The surface we are looking at belongs to riboflavin synthase from Bacteria candidate phyla. It consists of a largely hydrophobic helix near the C-terminus, a short strand, and neighbouring loops that expose leucine and isoleucine side chains. A 65-residue minibinder covered it with two helices.

Here is the target: MFTGIIEEKGKISKILKGKVKKIHIQSRLENKKGDSISIQGTCLTVTDIDKKGFSVEAMRQTKGITTLSDWRVGDYVNLERALKINDRIGGHILLGHVDEIGKLIRIKGNEYFFQVNTKSSKYLIPKGSIGINGVSLTINTISRNIFSVCLIPFTLDNTTLGNLKIGSFVNIEYDYLVKILIYKTL

And here is the starting binder: QKEEKRRAALKFLKEIKKKAIEQASIIADYFKKQGLADEAEKILFRAVQELMDEIAEEVKEQLKQ

Computed backbone of the complex, before any changes:
């Protein structure tokens, strides 16, 4: 469980391809083998630790739903460790369960516009919360399957959202409470 | 030392619950105004409570370390 407040931009240093993709990330975060960590919004389990960082393994299903198949050595990824006692509580509750890939289609000043699948429009709530690449954000505007967020300089400087350009793909996590409500009423 | 950890754990759980309730209220108000779900508050606050129970179990494990 996460808050969508990024602790570090880690650097992918190794990718070993196979049925299970093994990824090494350079990071200063202290981890233990078996820990949950959000990587670009995807909750993965730490499998190995070394002096330069940690490794995770990703299954085929994770690759099919997230931007993980596009990750390359040298890429930066947003990192957040699972919630611990004494952590600052910002943002909103994120599970690290990416729902779909969205696309950045327009930038207007500090307002970033993302397109999602049309059947996912029901999960977009005015002034509601959304996870983008593991970052907790408030929805500003909605037009069908297009929503916007306002990104302040701090967020652009300290997350991979500052590296996005029009056409970029992102991991989208809809609000867990919205998903529960829709599941139970619709 | 143990009392300080326990106080920190209670403050942590209270802050998470506050955030989750704020989220649930925004969602509930929207769905009510759209006429989509009359019981939205009951469903969401129950969901918040279930989430808090899971976090509290994780916090109990962290206090043992």
């Amino acid at each position: 469980m996460f808050t969508g407040i990024i602790e570090e931009k880690g650097k992918i240093s190794k990718i070993l391809k196979g049925k299970v993709k093994k990824i090494h990330i350079q990071s200063r975060l202290e981890n233990k083998k078996g820990d949950s960590i959000s990587i670009q919004g995807t909750c993965l389990t730490v499998t190995d630790i070394d002096k330069k960082g940690f490794s995770v393994e990703a299954m085929r299903q994770t690759k099919g739903i997230t931007t993980l198949s596009d990750w390359r050595v040298g890429d930066y990824v947003n990192l957040e460790r699972a919630l611990k006692i004494n952590d600052r509580i910002g943002g909103h509750i994120l599970l690290g369960h990416v729902d779909e890939i969205g696309k950045l289609i327009r930038i207007k000043g500090n307002e970033y516009f993302f397109q999602v699948n049309t059947k996912s429009s029901k999960y977009l709530i005015p002034k509601g919360s959304i996870g983008i690449n593991g970052v907790s954000l408030t929805i500003n505007t909605i037009s069908r399957n297009i929503f916007s967020v306002c990104l302040i300089p701090f967020t652009l400087d300290n997350t991979t959202l500052g590296n996005l350009k029009i056409g970029s793909f992102v991991n989208i996590e809809y609000d867990y409470l919205v998903k529960i409500l829709i599941y139970k009423t619709l | 030392q143990k009392e300080e950890k326990r106080r920190a754990a209670l403050k942590f759980l209270k802050e998470i619950k506050k955030k989750a309730i704020e989220q649930a209220s925004i969602i509930a108000d929207y769905f009510k105004k759209q006429g989509l779900a009359d019981e939205a508050e009951k469903i969401l606050f129950r969901a918040v409570q279930e989430l808090m129970d899971e976090i509290a179990e994780e916090v109990k494990e962290q206090l043992k370390q």

Every structure and every change in binding came from computer prediction and its scoring of the interface, with nothing measured at the bench. In each trial, a script made a few swaps in the best binder so far, which I'll call the parent.

## Trial 1

We begin with I26Y and Y30L in the binder's first helix and I55W in its second, which together were predicted to impair binding greatly. Y26 hydrogen-bonded to the backbone of target P126, and W55 reached target L83. But L30 gave up the tyrosine's packing on P126, and binder F31 lost target I125 and I182. Those losses may have outweighed the gains.

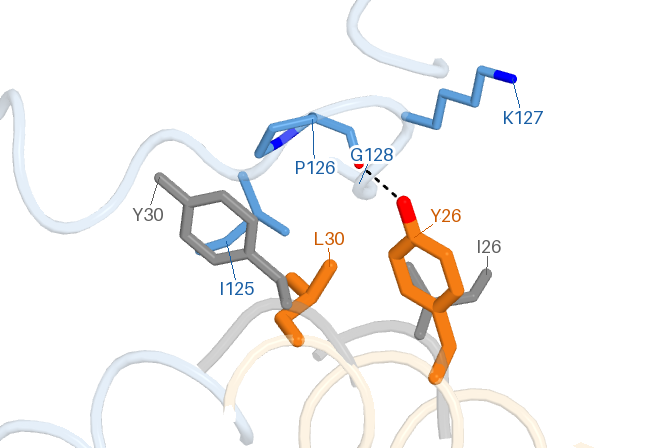
I26Y and Y30L beside target I125, P126 and K127, with old side chains gray, new ones orange and target residues blue. These views use one predicted model apiece and draw its polar contacts as dashes; only those that persist from model to model count as bonds in the text.

## Trial 2

A9G and F31D, both in the first helix, gave a design inferior by the score. Glycine only grazed target I85, where alanine had packed. F31 had rested against target I125, L181 and I182, whereas aspartate scarcely reached L181. A charge probably suited that oily patch poorly, although glycine can also destabilize a helix.

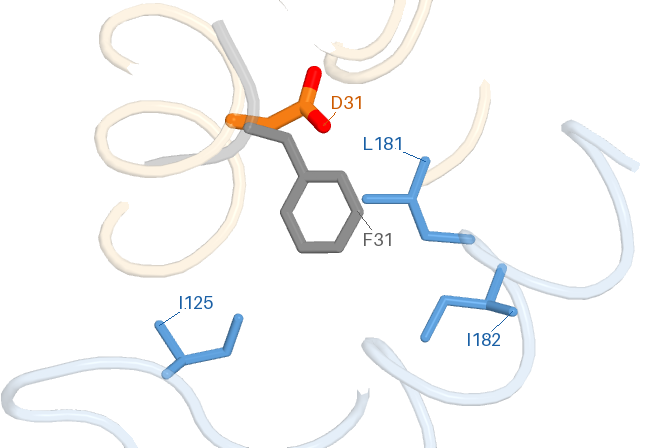
F31D with target I125, L181 and I182.

## Trial 3

Next came Q23T and I43S, far inferior by the score. Threonine lay against target L177, abandoning the glutamine's contact with target H92 and hydrogen bond to D175. In the second helix, the small serine lost the isoleucine's packing on target L181 and K184. Either swap could have been responsible.

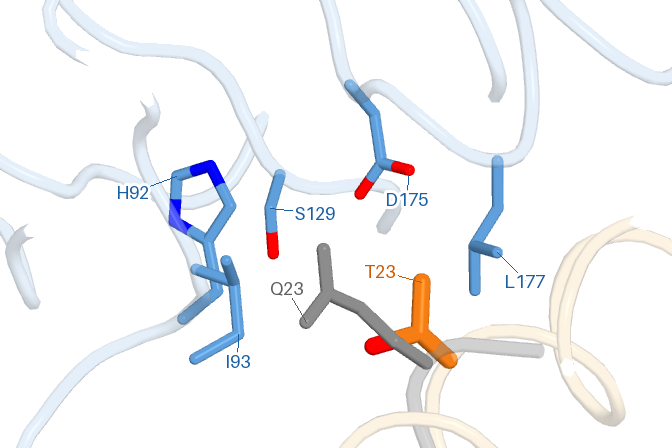
Q23T among target H92, D175 and L177.

## Trial 4

I27L with E58F was predicted to impair binding severely. L27 kept target L177 and V178 and added I125, while F58 brushed target M1 and L83, where glutamate had made no lasting contact. Elsewhere, binder F31 lost target I182 and binder V59 lost target I85. These modest shifts did not readily explain so large a drop.

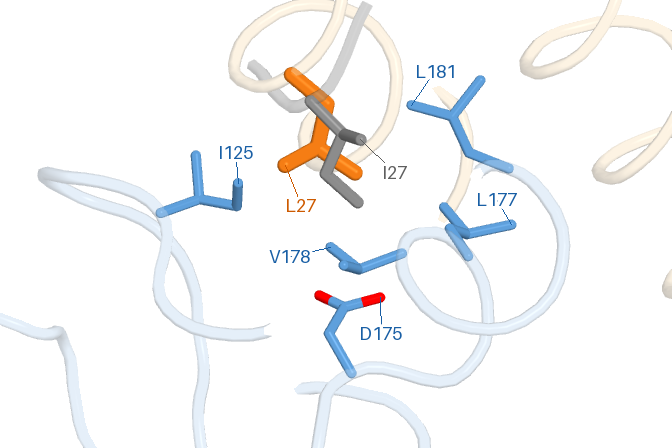
I27L beside target I125, L177 and V178.

## Trial 5

E15K and F45Y left predicted binding about the same, and the parent stayed. Binder position 15 leaned on target I89 with either charge, presumably through the side chain's carbon stem. Neither ring at position 45 engaged the target consistently.

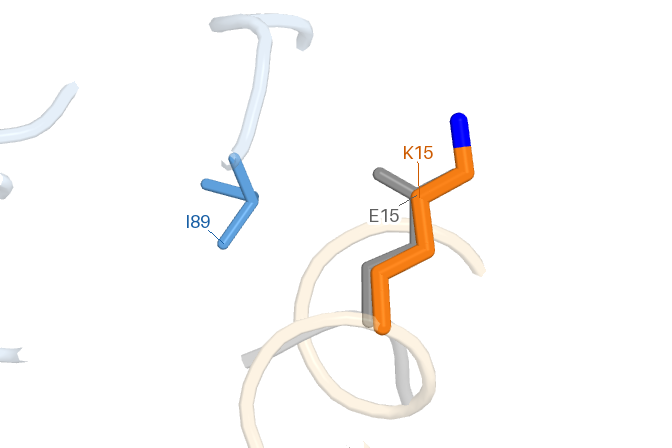
E15K next to target I89.

## Trial 6

By the score, E15I with I43K was much inferior. Both positions kept their target partners, I89 for I15, and L181 and K184 for K43. However, binder L44 lost target L177, and binder F31 lost target I182. Placing a lysine against target K184 may have been unfavorable, even though binder E50 gained a salt bridge there.

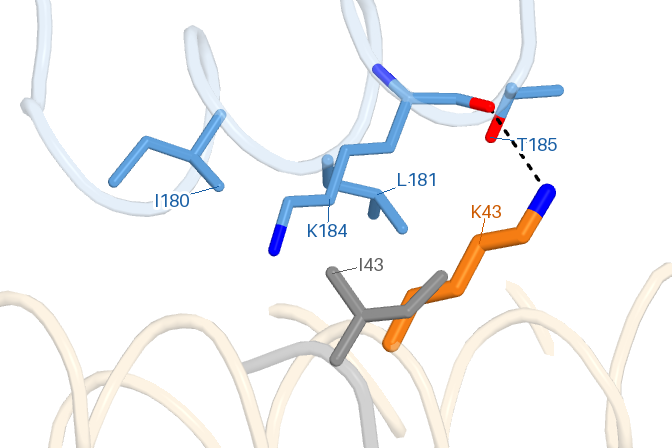
I43K facing target L181 and K184.

## Trial 7

F12L, E15A and E54L came out roughly level with the parent and were not kept. The smaller L12 held target L83 and I89 but released K84 and I85, perhaps offset by binder I16 reaching target L83 and I93. A15 still met target I89, and position 54 had no stable partner before or after.

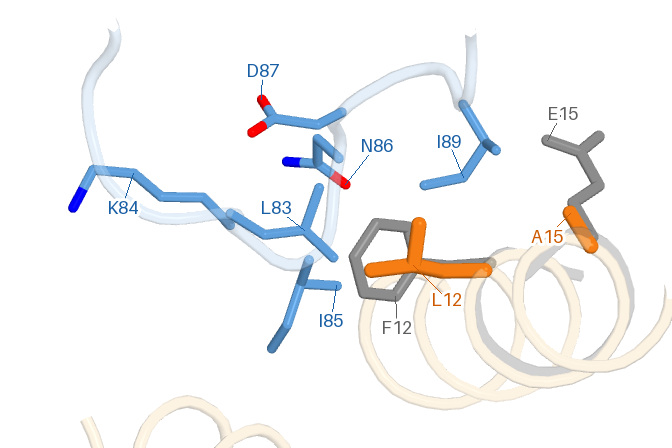
F12L and E15A along target L83, K84, I85 and I89.

## Trial 8

L44P and E58P put two prolines in the second helix and were predicted to impair binding drastically. L44 had sat against target L177 and L181, but now the binder could not be placed reliably at all. Proline lacks the backbone hydrogen that helical bonding requires, so the helix was probably disrupted.

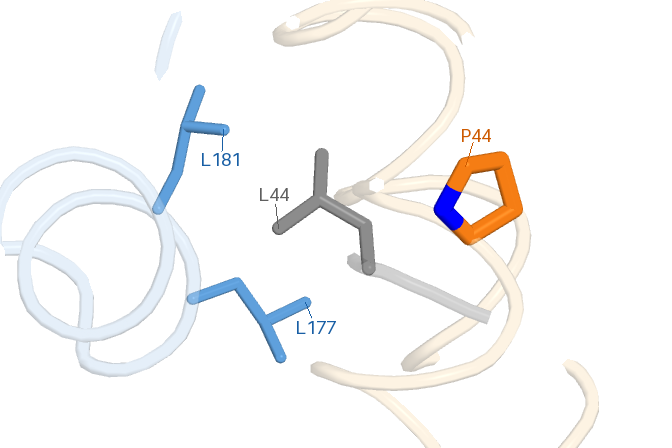
L44P with target L177 and L181.

## Trial 9

With I27Y and V48L, the score hardly moved, and the parent remained. Y27 retained target L177 and V178, spread onto I125 and G128, and hydrogen-bonded to D175 and the S129 backbone. Meanwhile, binder Q23 traded its bond to target D175 for one to S129, and L48 only skimmed target L177, where valine had packed. Gains and losses may have cancelled.

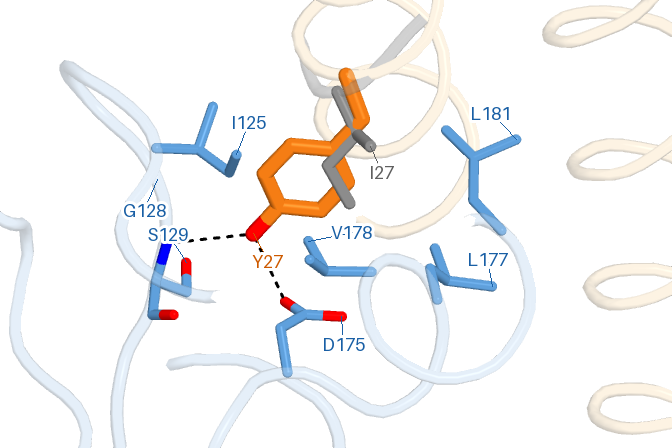
I27Y amid target I125, S129, D175, L177 and V178.

## Trial 10

F45K, E50M and E54L, all in the second helix, were predicted to improve binding, and this design became the parent. Neither glutamate had held a consistent contact. Now M50 lay on target I180 and L54 on target M1 and Y176, while position 45 remained unengaged. Covering more hydrophobic surface is a plausible explanation. Remember, though, that E54L also appeared in the neutral trial 7, so the credit belongs to the combination.

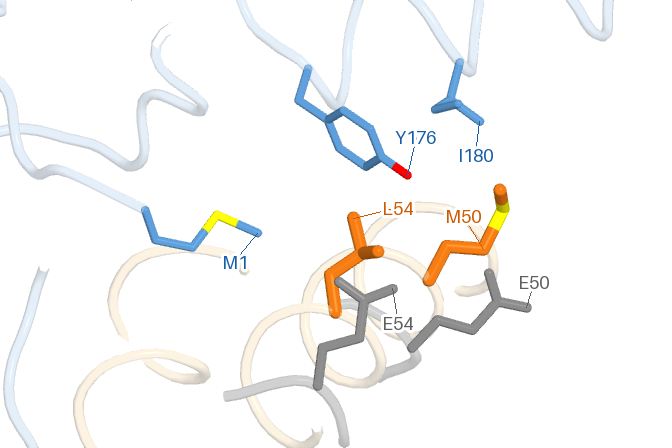
E54L and E50M with target M1, Y176 and I180.

## Trial 11

Against this new parent, F12Q, L51F and E58F were far inferior by the score. Q12 hydrogen-bonded to the backbone of target K84 and D87 but surrendered the ring's packing on I85 and I89. F51 added target L177, and F58 lost the backbone hydrogen bond that E58 now made to target M1. The new polar bonds may have been poor compensation for uncovering the loop.

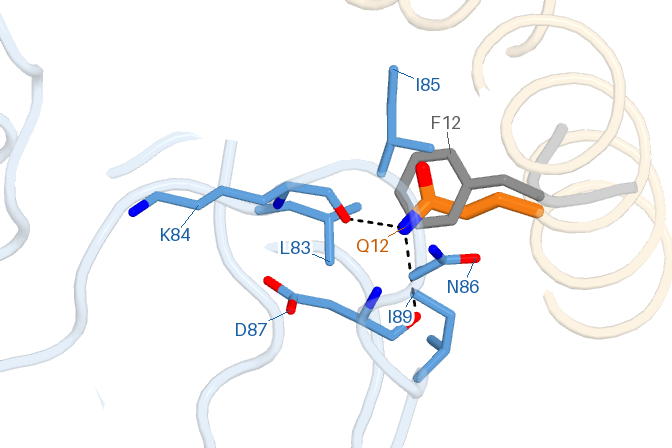
F12Q beside target L83, K84, I85, D87 and I89.

## Trial 12

L44Y and R46E were predicted to impair binding. E46 formed a salt bridge with target K184, where arginine had lacked a regular partner. Yet Y44 lost target L177 and hardly met L181, both of which leucine had covered. The ring probably fitted badly enough to outweigh the charge pairing.

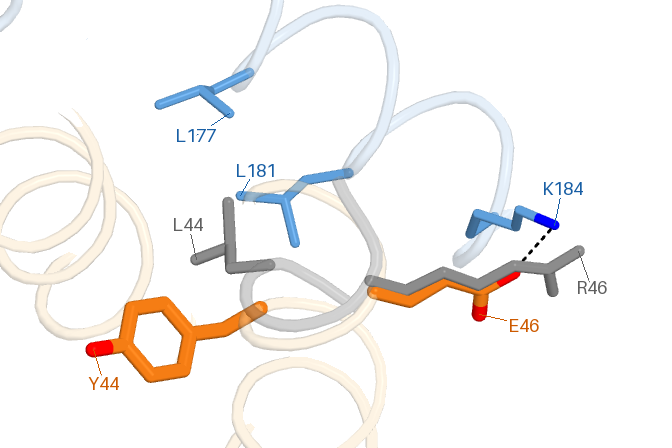
L44Y and R46E opposite target L177, L181 and K184.

## Trial 13

The design carrying F12D, I16Y and L44W was greatly inferior by the score. D12 exchanged broad packing across the target loop for a hydrogen bond to the backbone of N86. Y16 added target L83, but W44, like tyrosine before it, lost target L177. Hydrophobic contact had thinned on both binder helices, a likely cause.

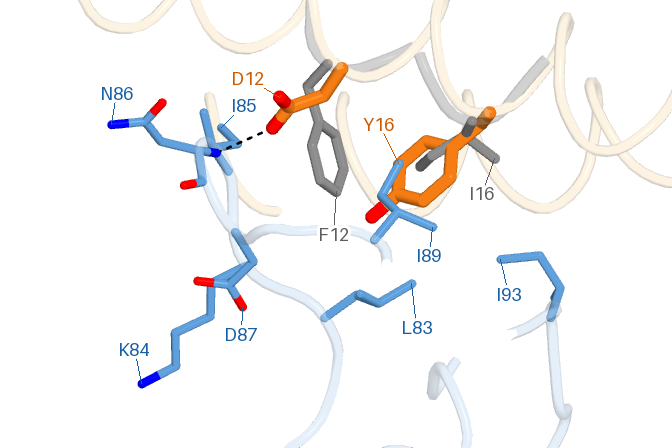
F12D and I16Y near target L83, N86, I89 and I93.

## Trial 14

Q23H, Y30V and Q62W were predicted to impair binding sharply. H23 kept the hydrogen bond to target D175 and added one to S129, and V30 still touched target I125 and P126. The clearest loss came near the binder's C-terminus, where W62 stayed on target I85 without the glutamine's bonds to the L83 and I85 backbone.

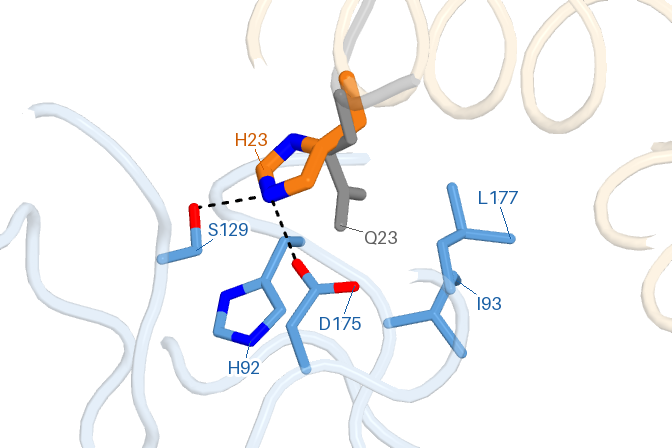
Q23H with target H92, S129 and D175.

## Trial 15

L44I and Q62I also proved far inferior by the score. Even leucine's isomer lost target L177 and only grazed L181, suggesting that shape mattered at binder position 44. I62 touched target I85, but a hydrocarbon side chain cannot replace glutamine's hydrogen bonds.

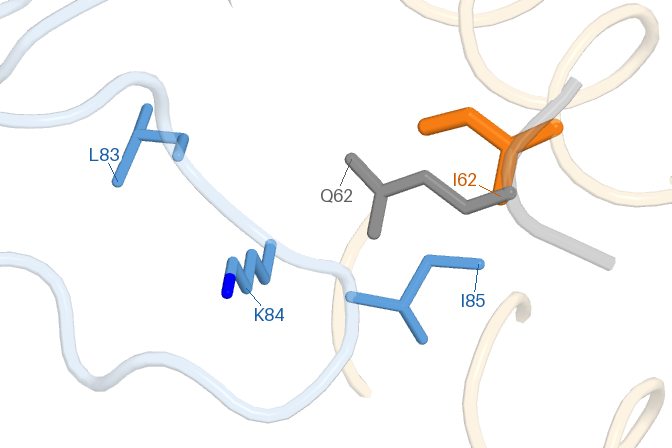
Q62I alongside target L83, K84 and I85.

## Trial 16

F12L with I55V was superior by the score and became the parent. L12 kept the hydrophobic target residues L83, I85 and I89 while shedding the charged K84 and D87. V55 met target M1 just as isoleucine had. Smaller side chains may have settled more comfortably, but the contacts offered no clear explanation, and F12L had earlier been part of a neutral trial.

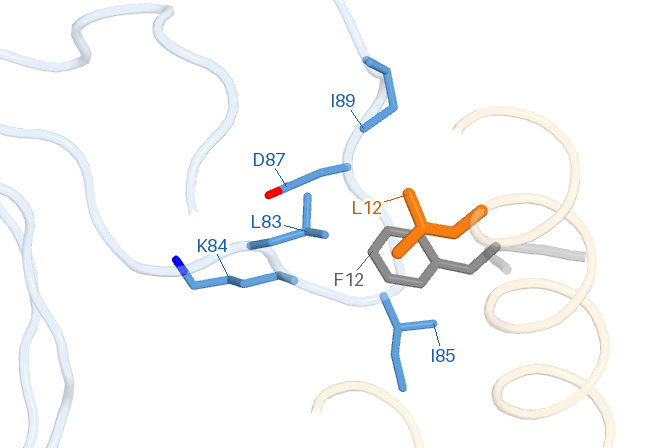
F12L against target L83, I85 and I89.

## Trial 17

K5R and Q23N made little difference to predicted binding and were not carried forward. Binder position 5 stayed at the fringe of target I85. The shorter N23 lost the hydrogen bond that Q23 made to target S129 in this parent, so that bond seemed dispensable.

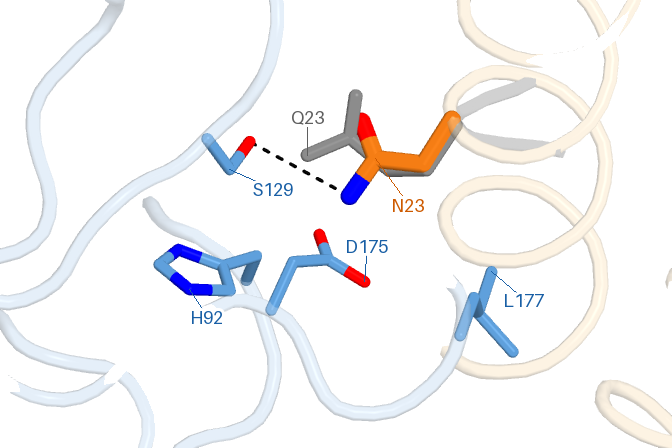
Q23N near target H92, S129, D175 and L177.

## Trial 18

E15Y, Q23H and V48F were predicted to impair binding heavily. Y15 turned a glancing contact into packing on target I89 and a bond to the G90 backbone, and H23 kept the bond to target S129. But F48 barely reached the valine's former partner, target L177, and binder L44 lost both L177 and L181. The added bulk may have displaced the second helix.

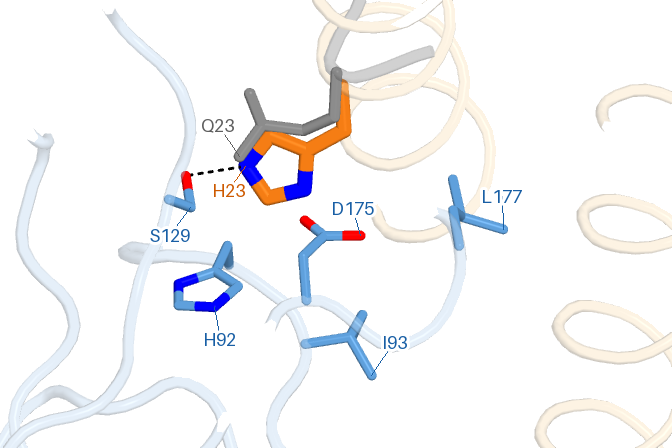
Q23H among target H92, I93 and S129.

## What this target wanted

The best design came from trial 16. It carried F12L, F45K, E50M, E54L and I55V, was far superior to the start by the score, and had a confidently predicted interface.

Here is its sequence: QKEEKRRAALKLLKEIKKKAIEQASIIADYFKKQGLADEAEKILKRAVQMLMDLVAEEVKEQLKQ

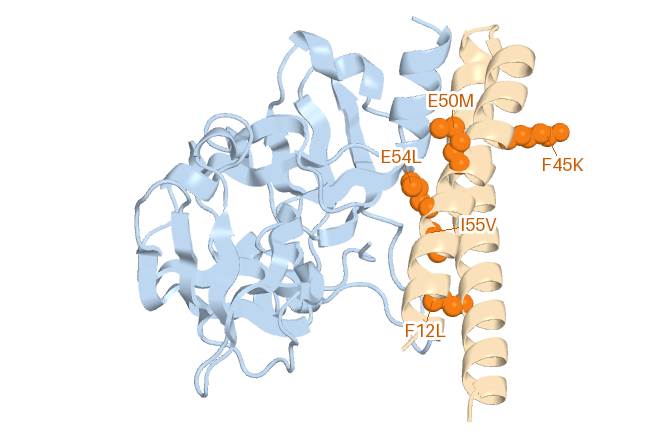
The whole final complex, with the target pale blue, the binder pale orange and side chains changed from the start as orange spheres.

Because swaps always came in groups, our lessons about single positions are inferences. Along the target helix, the predictions favored a hydrophobic binder face of I27, F31, I43, L44, A47 and V48, with Y30 on target I125 and P126 nearby. Every replacement of binder L44 belonged to an inferior design. Binder M50, L51, L54 and V55 extended that face over target I180, Y176, I93 and M1.

On the target loop from L83 to I89, the predictions favored leucine or phenylalanine at binder position 12, supported by I16, and glutamine at 62 to bond with the backbone. Binder E58 similarly bonded to target M1. Positions 15 and 45 accepted varied side chains, and 23 tolerated either glutamine or asparagine.

They disfavored designs with helical prolines, with polar or charged residues at binder positions 12, 31 or 43, or with aromatic rings at 44, 48, 51, 55 or 58. New hydrogen bonds and salt bridges repeatedly failed to rescue predicted binding when hydrophobic packing was lost.